# A nanobody against the strands and helices of ribosome-binding factor A

A tryptophan, set among histidines on a patch of β-strands, is the landmark of this site on ribosome-binding factor A from Chloroflexota. The structures and binding outcomes described here were all computed, and none was measured in an experiment.

Target: MGRVRGINQKRVAERLHLSIASLISSGMRDVRLNLVTVTHVNVDRELEHANVWVCAPSQGKDRSDQVLSALTGAAGFVRHELASKLKLRRIPQLHFHWDFTPDKAAQIEKIIDGISDSYEDSRVKGNS

Starting nanobody: AVQLQASGGGFVQPGGSLRLSCAASGFTGVINIMGWFRQAPGKEREFVSAIIWFNGVTYYADSVKGRFTISRDNSKNTVYLQMNSLRAEDTATYYCAAKISTYLPSGPYRRKYYWGQGTQVTVSS

Predicted structure:
Amino acid sequence: MGRVRGINQKRVAERLHLSIASLISSGMRDVRLNLVTVTHVNVDRELEHANVWVCAPSQGKDRSDQVLSALTGAAGFVRHELASKLKLRRIPQLHFHWDFTPDKAAQIEKIIDGISDSYEDSRVKGNS
Amino acid sequence: AVQLQASGGGFVQPGGSLRLSCAASGFTGVINIMGWFRQAPGKEREFVSAIIWFNGVTYYADSVKGRFTISRDNSKNTVYLQMNSLRAEDTATYYCAAKISTYLPSGPYRRKYYWGQGTQVTVSS
């Protein structure tokens, strides 16, 4: 019973991955989600939180904020659809993240710059 | 509260080695990326190295490539910086920094940047 808990996490994550990918590609009508790919899903041990990483082709601009806003705003709809499809007692709470790995150096540099700017903002504005 | 606790700094001769650690605690959620920055007196803070948490992809500033290695231990929420072949110009306060997404705050993108207190690395003959 307890010795297979890690296998249950992987199986739930795989089922969530496939179902969320299918829903994004064909089950949602938000143009902000065009060409969005789910690259990774994990679920915590208690199956209460699922983390979903996504990416999309850059079309000369950073789409991450639009895509994440769309997915987060639709999280309730996504959980509802997953509940009917997966027959789980509870669908984990969904947390969407951008996968910067496929976007080459330019996107990673944006994350690094964001971290750097947060330090400078803290120093310039002081505390609080 | 999220804390980043850095350690492992010290005094070392040129050519020597040090290993820095930084442990993240005080949250429920995921680390998106962790890394190291450094600042020498009178200079701007500069990027040193970073690692994407879920897949382990690493990045390095040109000035440290081949000499420094970043790694992580998922079970301890800890990032490491192995610094070899240290030079006088590596003397700086080294800061651990992270982008962390927490589950507990309401709102879908409570991604924040966190900084540890610095750890001093001094390379001197």

Numbering runs sequentially along each chain, without an antibody scheme. Each trial modified the parent sequence, meaning the best design up to that point.

## The loops facing the strands

Trial 1 made Y103R in CDR3, where the tyrosine lay against target H49, N51 and H95 and hydrogen-bonded to N51. Predicted affinity fell. The variant could not be placed reliably, but a flexible cation may have been a poor substitute for a flat ring between histidines.

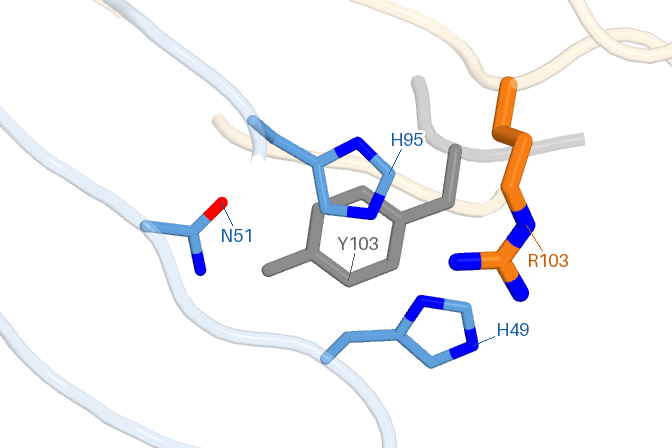
Y103R near target H49, N51 and H95, with the old side chain gray, the new one orange and target residues blue. Throughout, dashed lines are the polar contacts of just the one model drawn; the text follows the consensus of the predictions, so the two can differ.

Trial 2 combined V30N + F54W. In CDR1, V30 grazed target N51 and H97, while F54 in CDR2 rested on target H40, W53 and D99. The pair ranked lower. Without a dependable structure, neither the added polarity nor the larger ring could be singled out.

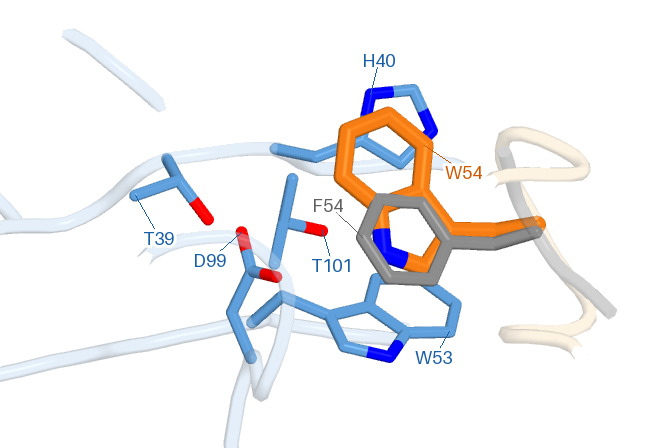
F54W beside target H40, W53 and D99.

In trial 3, I33L + Y103K changed a CDR1 contact with target I111 along with the tyrosine facing target H49, N51 and H95. Predicted affinity decreased sharply. The binding geometry was uncertain, and either substitution could have contributed.

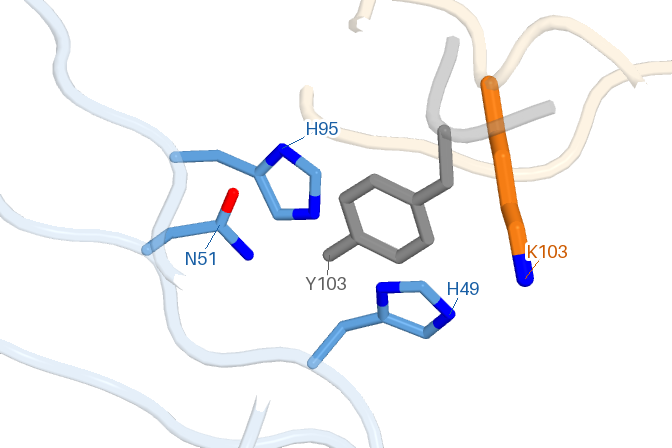
Y103K with target H49, N51 and H95.

## CDR2 and the helix

Trial 4 introduced A50Y at a CDR2 alanine that had no consistent contact with the target. The variant was predicted to bind better and became the parent sequence. Y50 reached I108 on the target helix, suggesting that the ring covered nonpolar surface beyond a methyl group's reach. The nanobody also shifted: its I33 and I52 met target F100, while contacts with target I111, S118 and Y119 were lost.

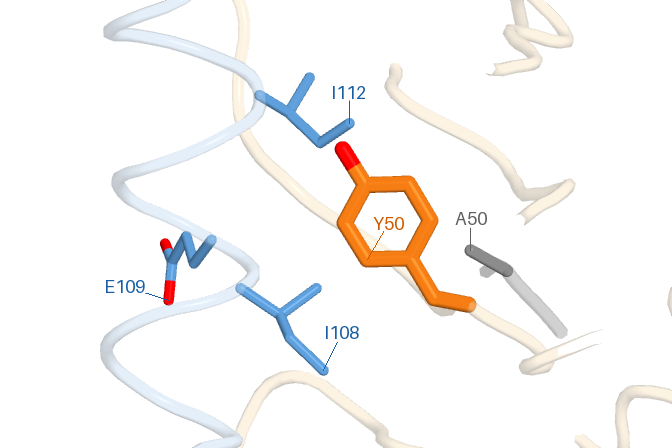
A50Y near target I108, E109 and I112.

Trial 5, I52D, replaced a CDR2 isoleucine that leaned on target loop residues F100 and T101. It came out far behind in the prediction. No trustworthy placement emerged, though burying a carboxylate where a hydrocarbon had been would plausibly be costly.

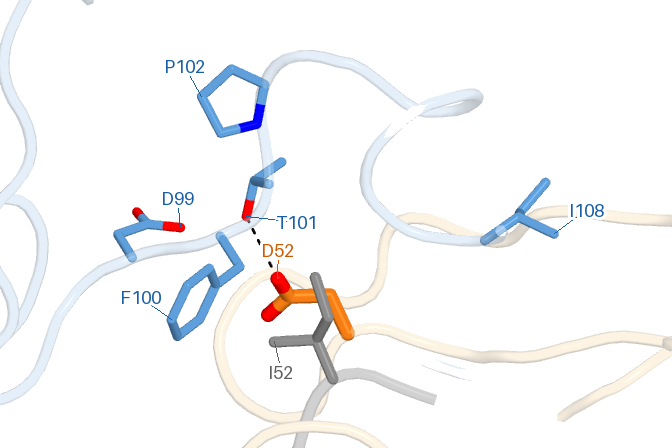
I52D beside target F100, T101 and their neighbors.

## CDR3 along the strands

Trial 6 paired V57T + Y109T. V57 in CDR2 had no regular partner, and Y109 in CDR3 touched target T72. Predicted affinity rose, and both substitutions were carried forward. In an adjusted pose, T57 met target T101, T109 hydrogen-bonded to target H95, and the binder's framework W115 gained contact with target I111. Either threonine might have helped.

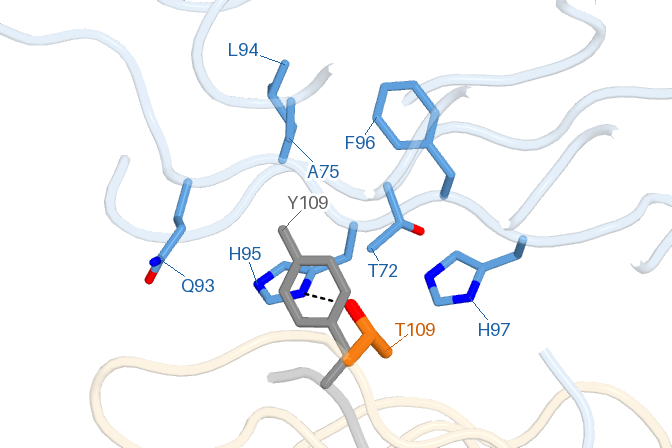
Y109T near target T72, H95 and F96.

Trial 7 applied T109Y, removing the threonine bonded to target H95 while keeping the binder's T57. It ranked far lower than the parent sequence. The restored tyrosine found no lasting partner, and the nanobody moved, trading some helix contacts for others. This isolated the value of T109, whose short side chain probably held a hydroxyl at the distance the histidine required.

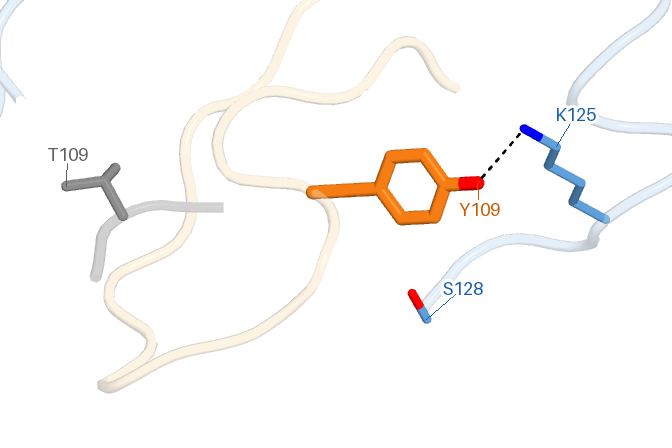
T109Y, with the old binder laid onto the new pose, near target K125 and S128.

Trial 8 tested Y103T at the ring spanning target H49, N51 and H95. Predicted affinity fell steeply. The complex was poorly defined, but threonine's hydroxyl presumably sat too near the backbone to stand in for tyrosine's.

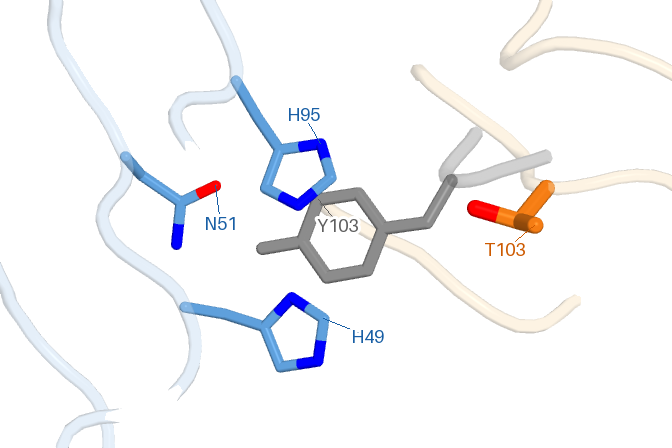
Y103T facing target H49, N51 and H95.

In trial 9, Y103N put an amide in place of the same tyrosine, the hydrogen-bond partner of target N51. The variant was predicted to bind much worse. Its position remained unresolved, although the result suggested that hydrogen-bonding ability without the ring's reach and surface was insufficient.

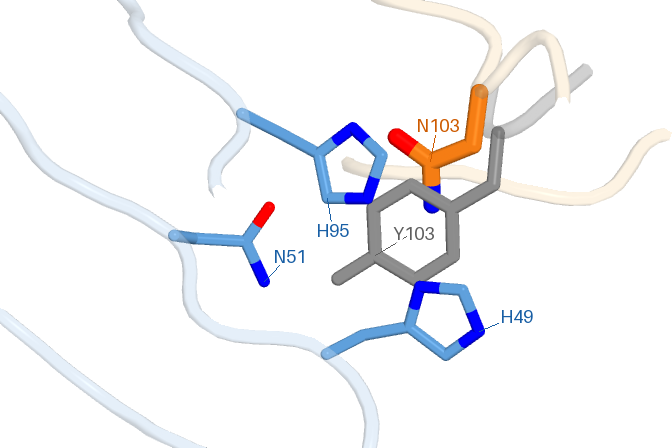
Y103N alongside target H49, N51 and H95.

Trial 10 made R111I in CDR3. The arginine touched target L68 and hydrogen-bonded to target T72 and the backbone of F96. A large decrease in predicted affinity followed. The pose changed, and the isoleucine made no persistent contact, probably because it lacked both arginine's length and its hydrogen-bond donors.

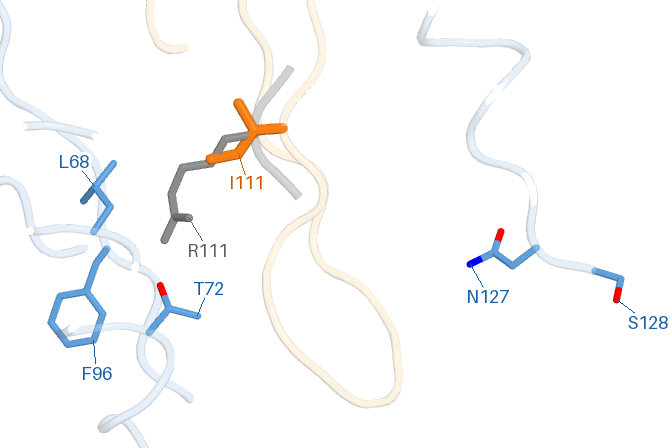
R111I near target L68, T72 and F96.

Trial 11 joined T57V + Y103R, altering the threonine on target T101 and the tyrosine on target H49, N51 and H95. This design ranked far lower. V57 still touched T101 and R103 still met both histidines, but the bond to target N51 disappeared. As the nanobody shifted, its T109 lost the bond to target H95 and its K99 approached the like-charged target K110. Trial 1 made arginine the likelier cause, without clearing valine.

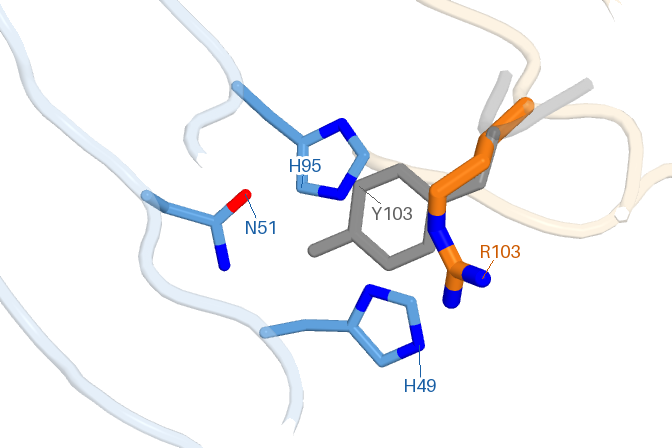
Y103R against target H49, N51 and H95.

## CDR1 beside the tryptophan

Trial 12, V30I, added one carbon to a CDR1 side chain that touched target H97. Predicted affinity increased, and the substitution entered the parent sequence. I30 contacted target N51 and W53 as well as H97, and with a change of pose the binder's N32 hydrogen-bonded to H97. The longer branch seemed to fill the space over the strands more fully.

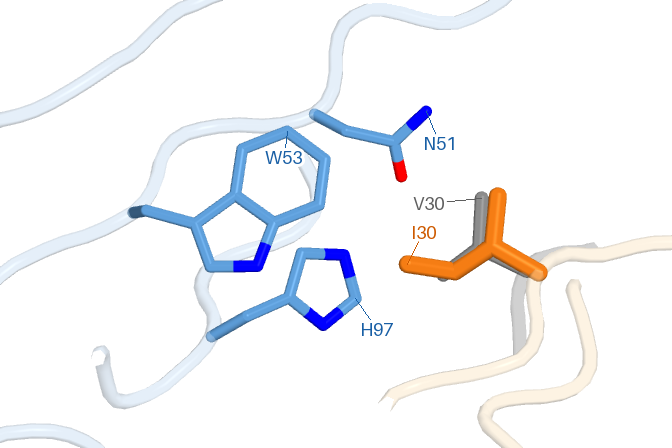
V30I beside target N51, W53 and H97.

## The tyrosines of CDR3

Trial 13 used Y113F to remove the hydroxyl from a ring lying along target helix residues K110, I111 and G114. It came out behind in the prediction. F113 retained only target I111, and the binder's I33 lost target Q107. The hydroxyl may have helped seat the ring, although it had no identified hydrogen bond.

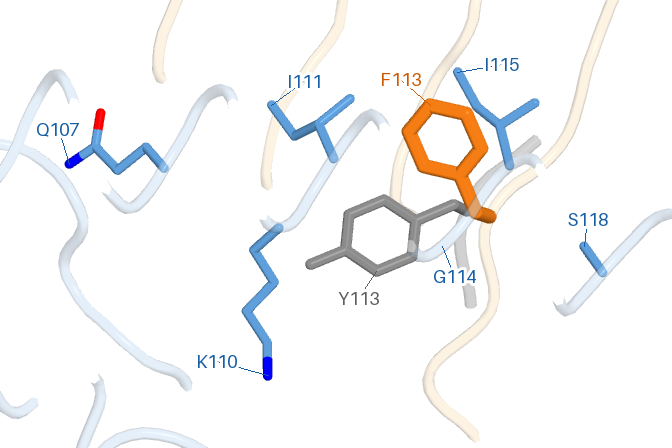
Y113F along target K110, I111 and G114.

In trial 14, Y113G removed that whole side chain from target K110, I111 and G114. Predicted affinity decreased. The nanobody repositioned, with G113 forming a backbone-to-backbone hydrogen bond to target I112. Binder I33 and F37 moved onto target I108, and N32 lost its bond to target H97. The new contacts apparently did not repay the losses.

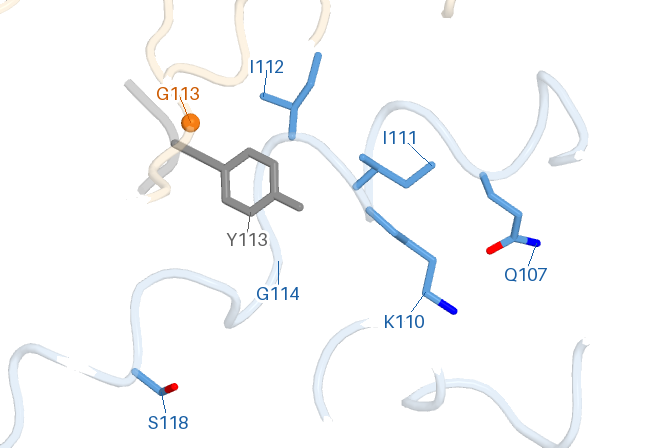
Y113G near target K110, I111, I112 and G114.

Trial 15 made Y103V, offering a branched hydrocarbon where tyrosine met target H49, N51 and H95. The variant ranked far lower. It could not be positioned with confidence, but nonpolar character alone appeared inadequate here.

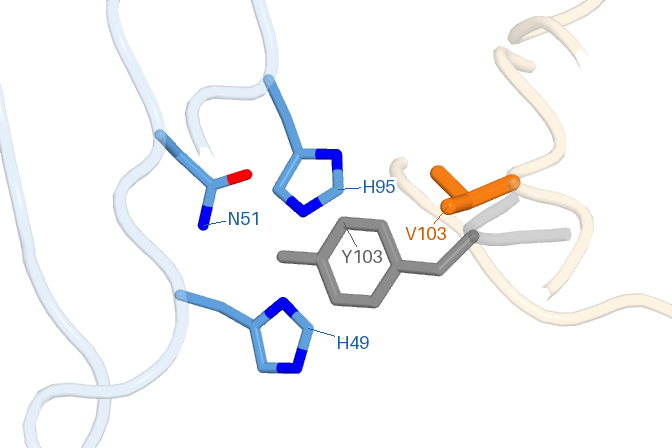
Y103V next to target H49, N51 and H95.

## The whole interface

The best design came from trial 12 and carried V30I + A50Y + V57T + Y109T. It ranked far higher than the starting nanobody, and its interface was confidently predicted.

Final nanobody: AVQLQASGGGFVQPGGSLRLSCAASGFTGIINIMGWFRQAPGKEREFVSYIIWFNGTTYYADSVKGRFTISRDNSKNTVYLQMNSLRAEDTATYYCAAKISTYLPSGPTRRKYYWGQGTQVTVSS

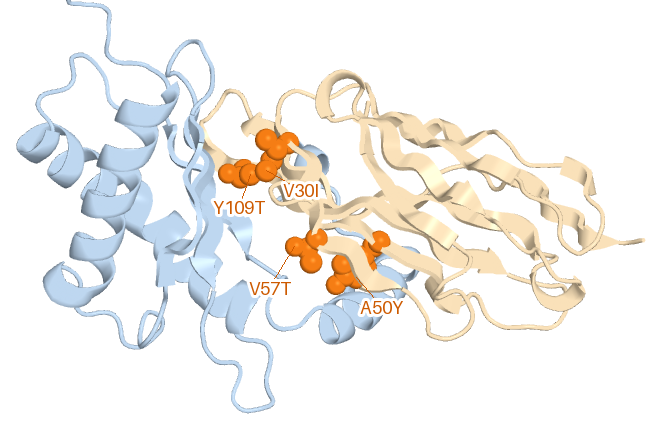
The final complex, with the target pale blue, the binder pale orange and side chains that differ from the start as orange spheres.

On the target's strands, the predictions favored binder side chains that combined fit with hydrogen bonding: tyrosine at 103 for target H49, N51 and H95, threonine at 109 for target H95, and arginine at 111 for the backbone of target F96. Isoleucine was preferred to valine at binder position 30, where it joined F54 against target W53.

Along the helix, the predictions favored tyrosines at binder positions 50 and 113, with nonpolar I52 on the adjoining target loop. Framework F37, F47 and W115 covered the helix's isoleucines, though they were never varied.

The changes to avoid, on these predictions, were a small or positively charged side chain at binder position 103, aspartate at 52, tyrosine at 109, isoleucine at 111, and trimming Y113 to phenylalanine or glycine.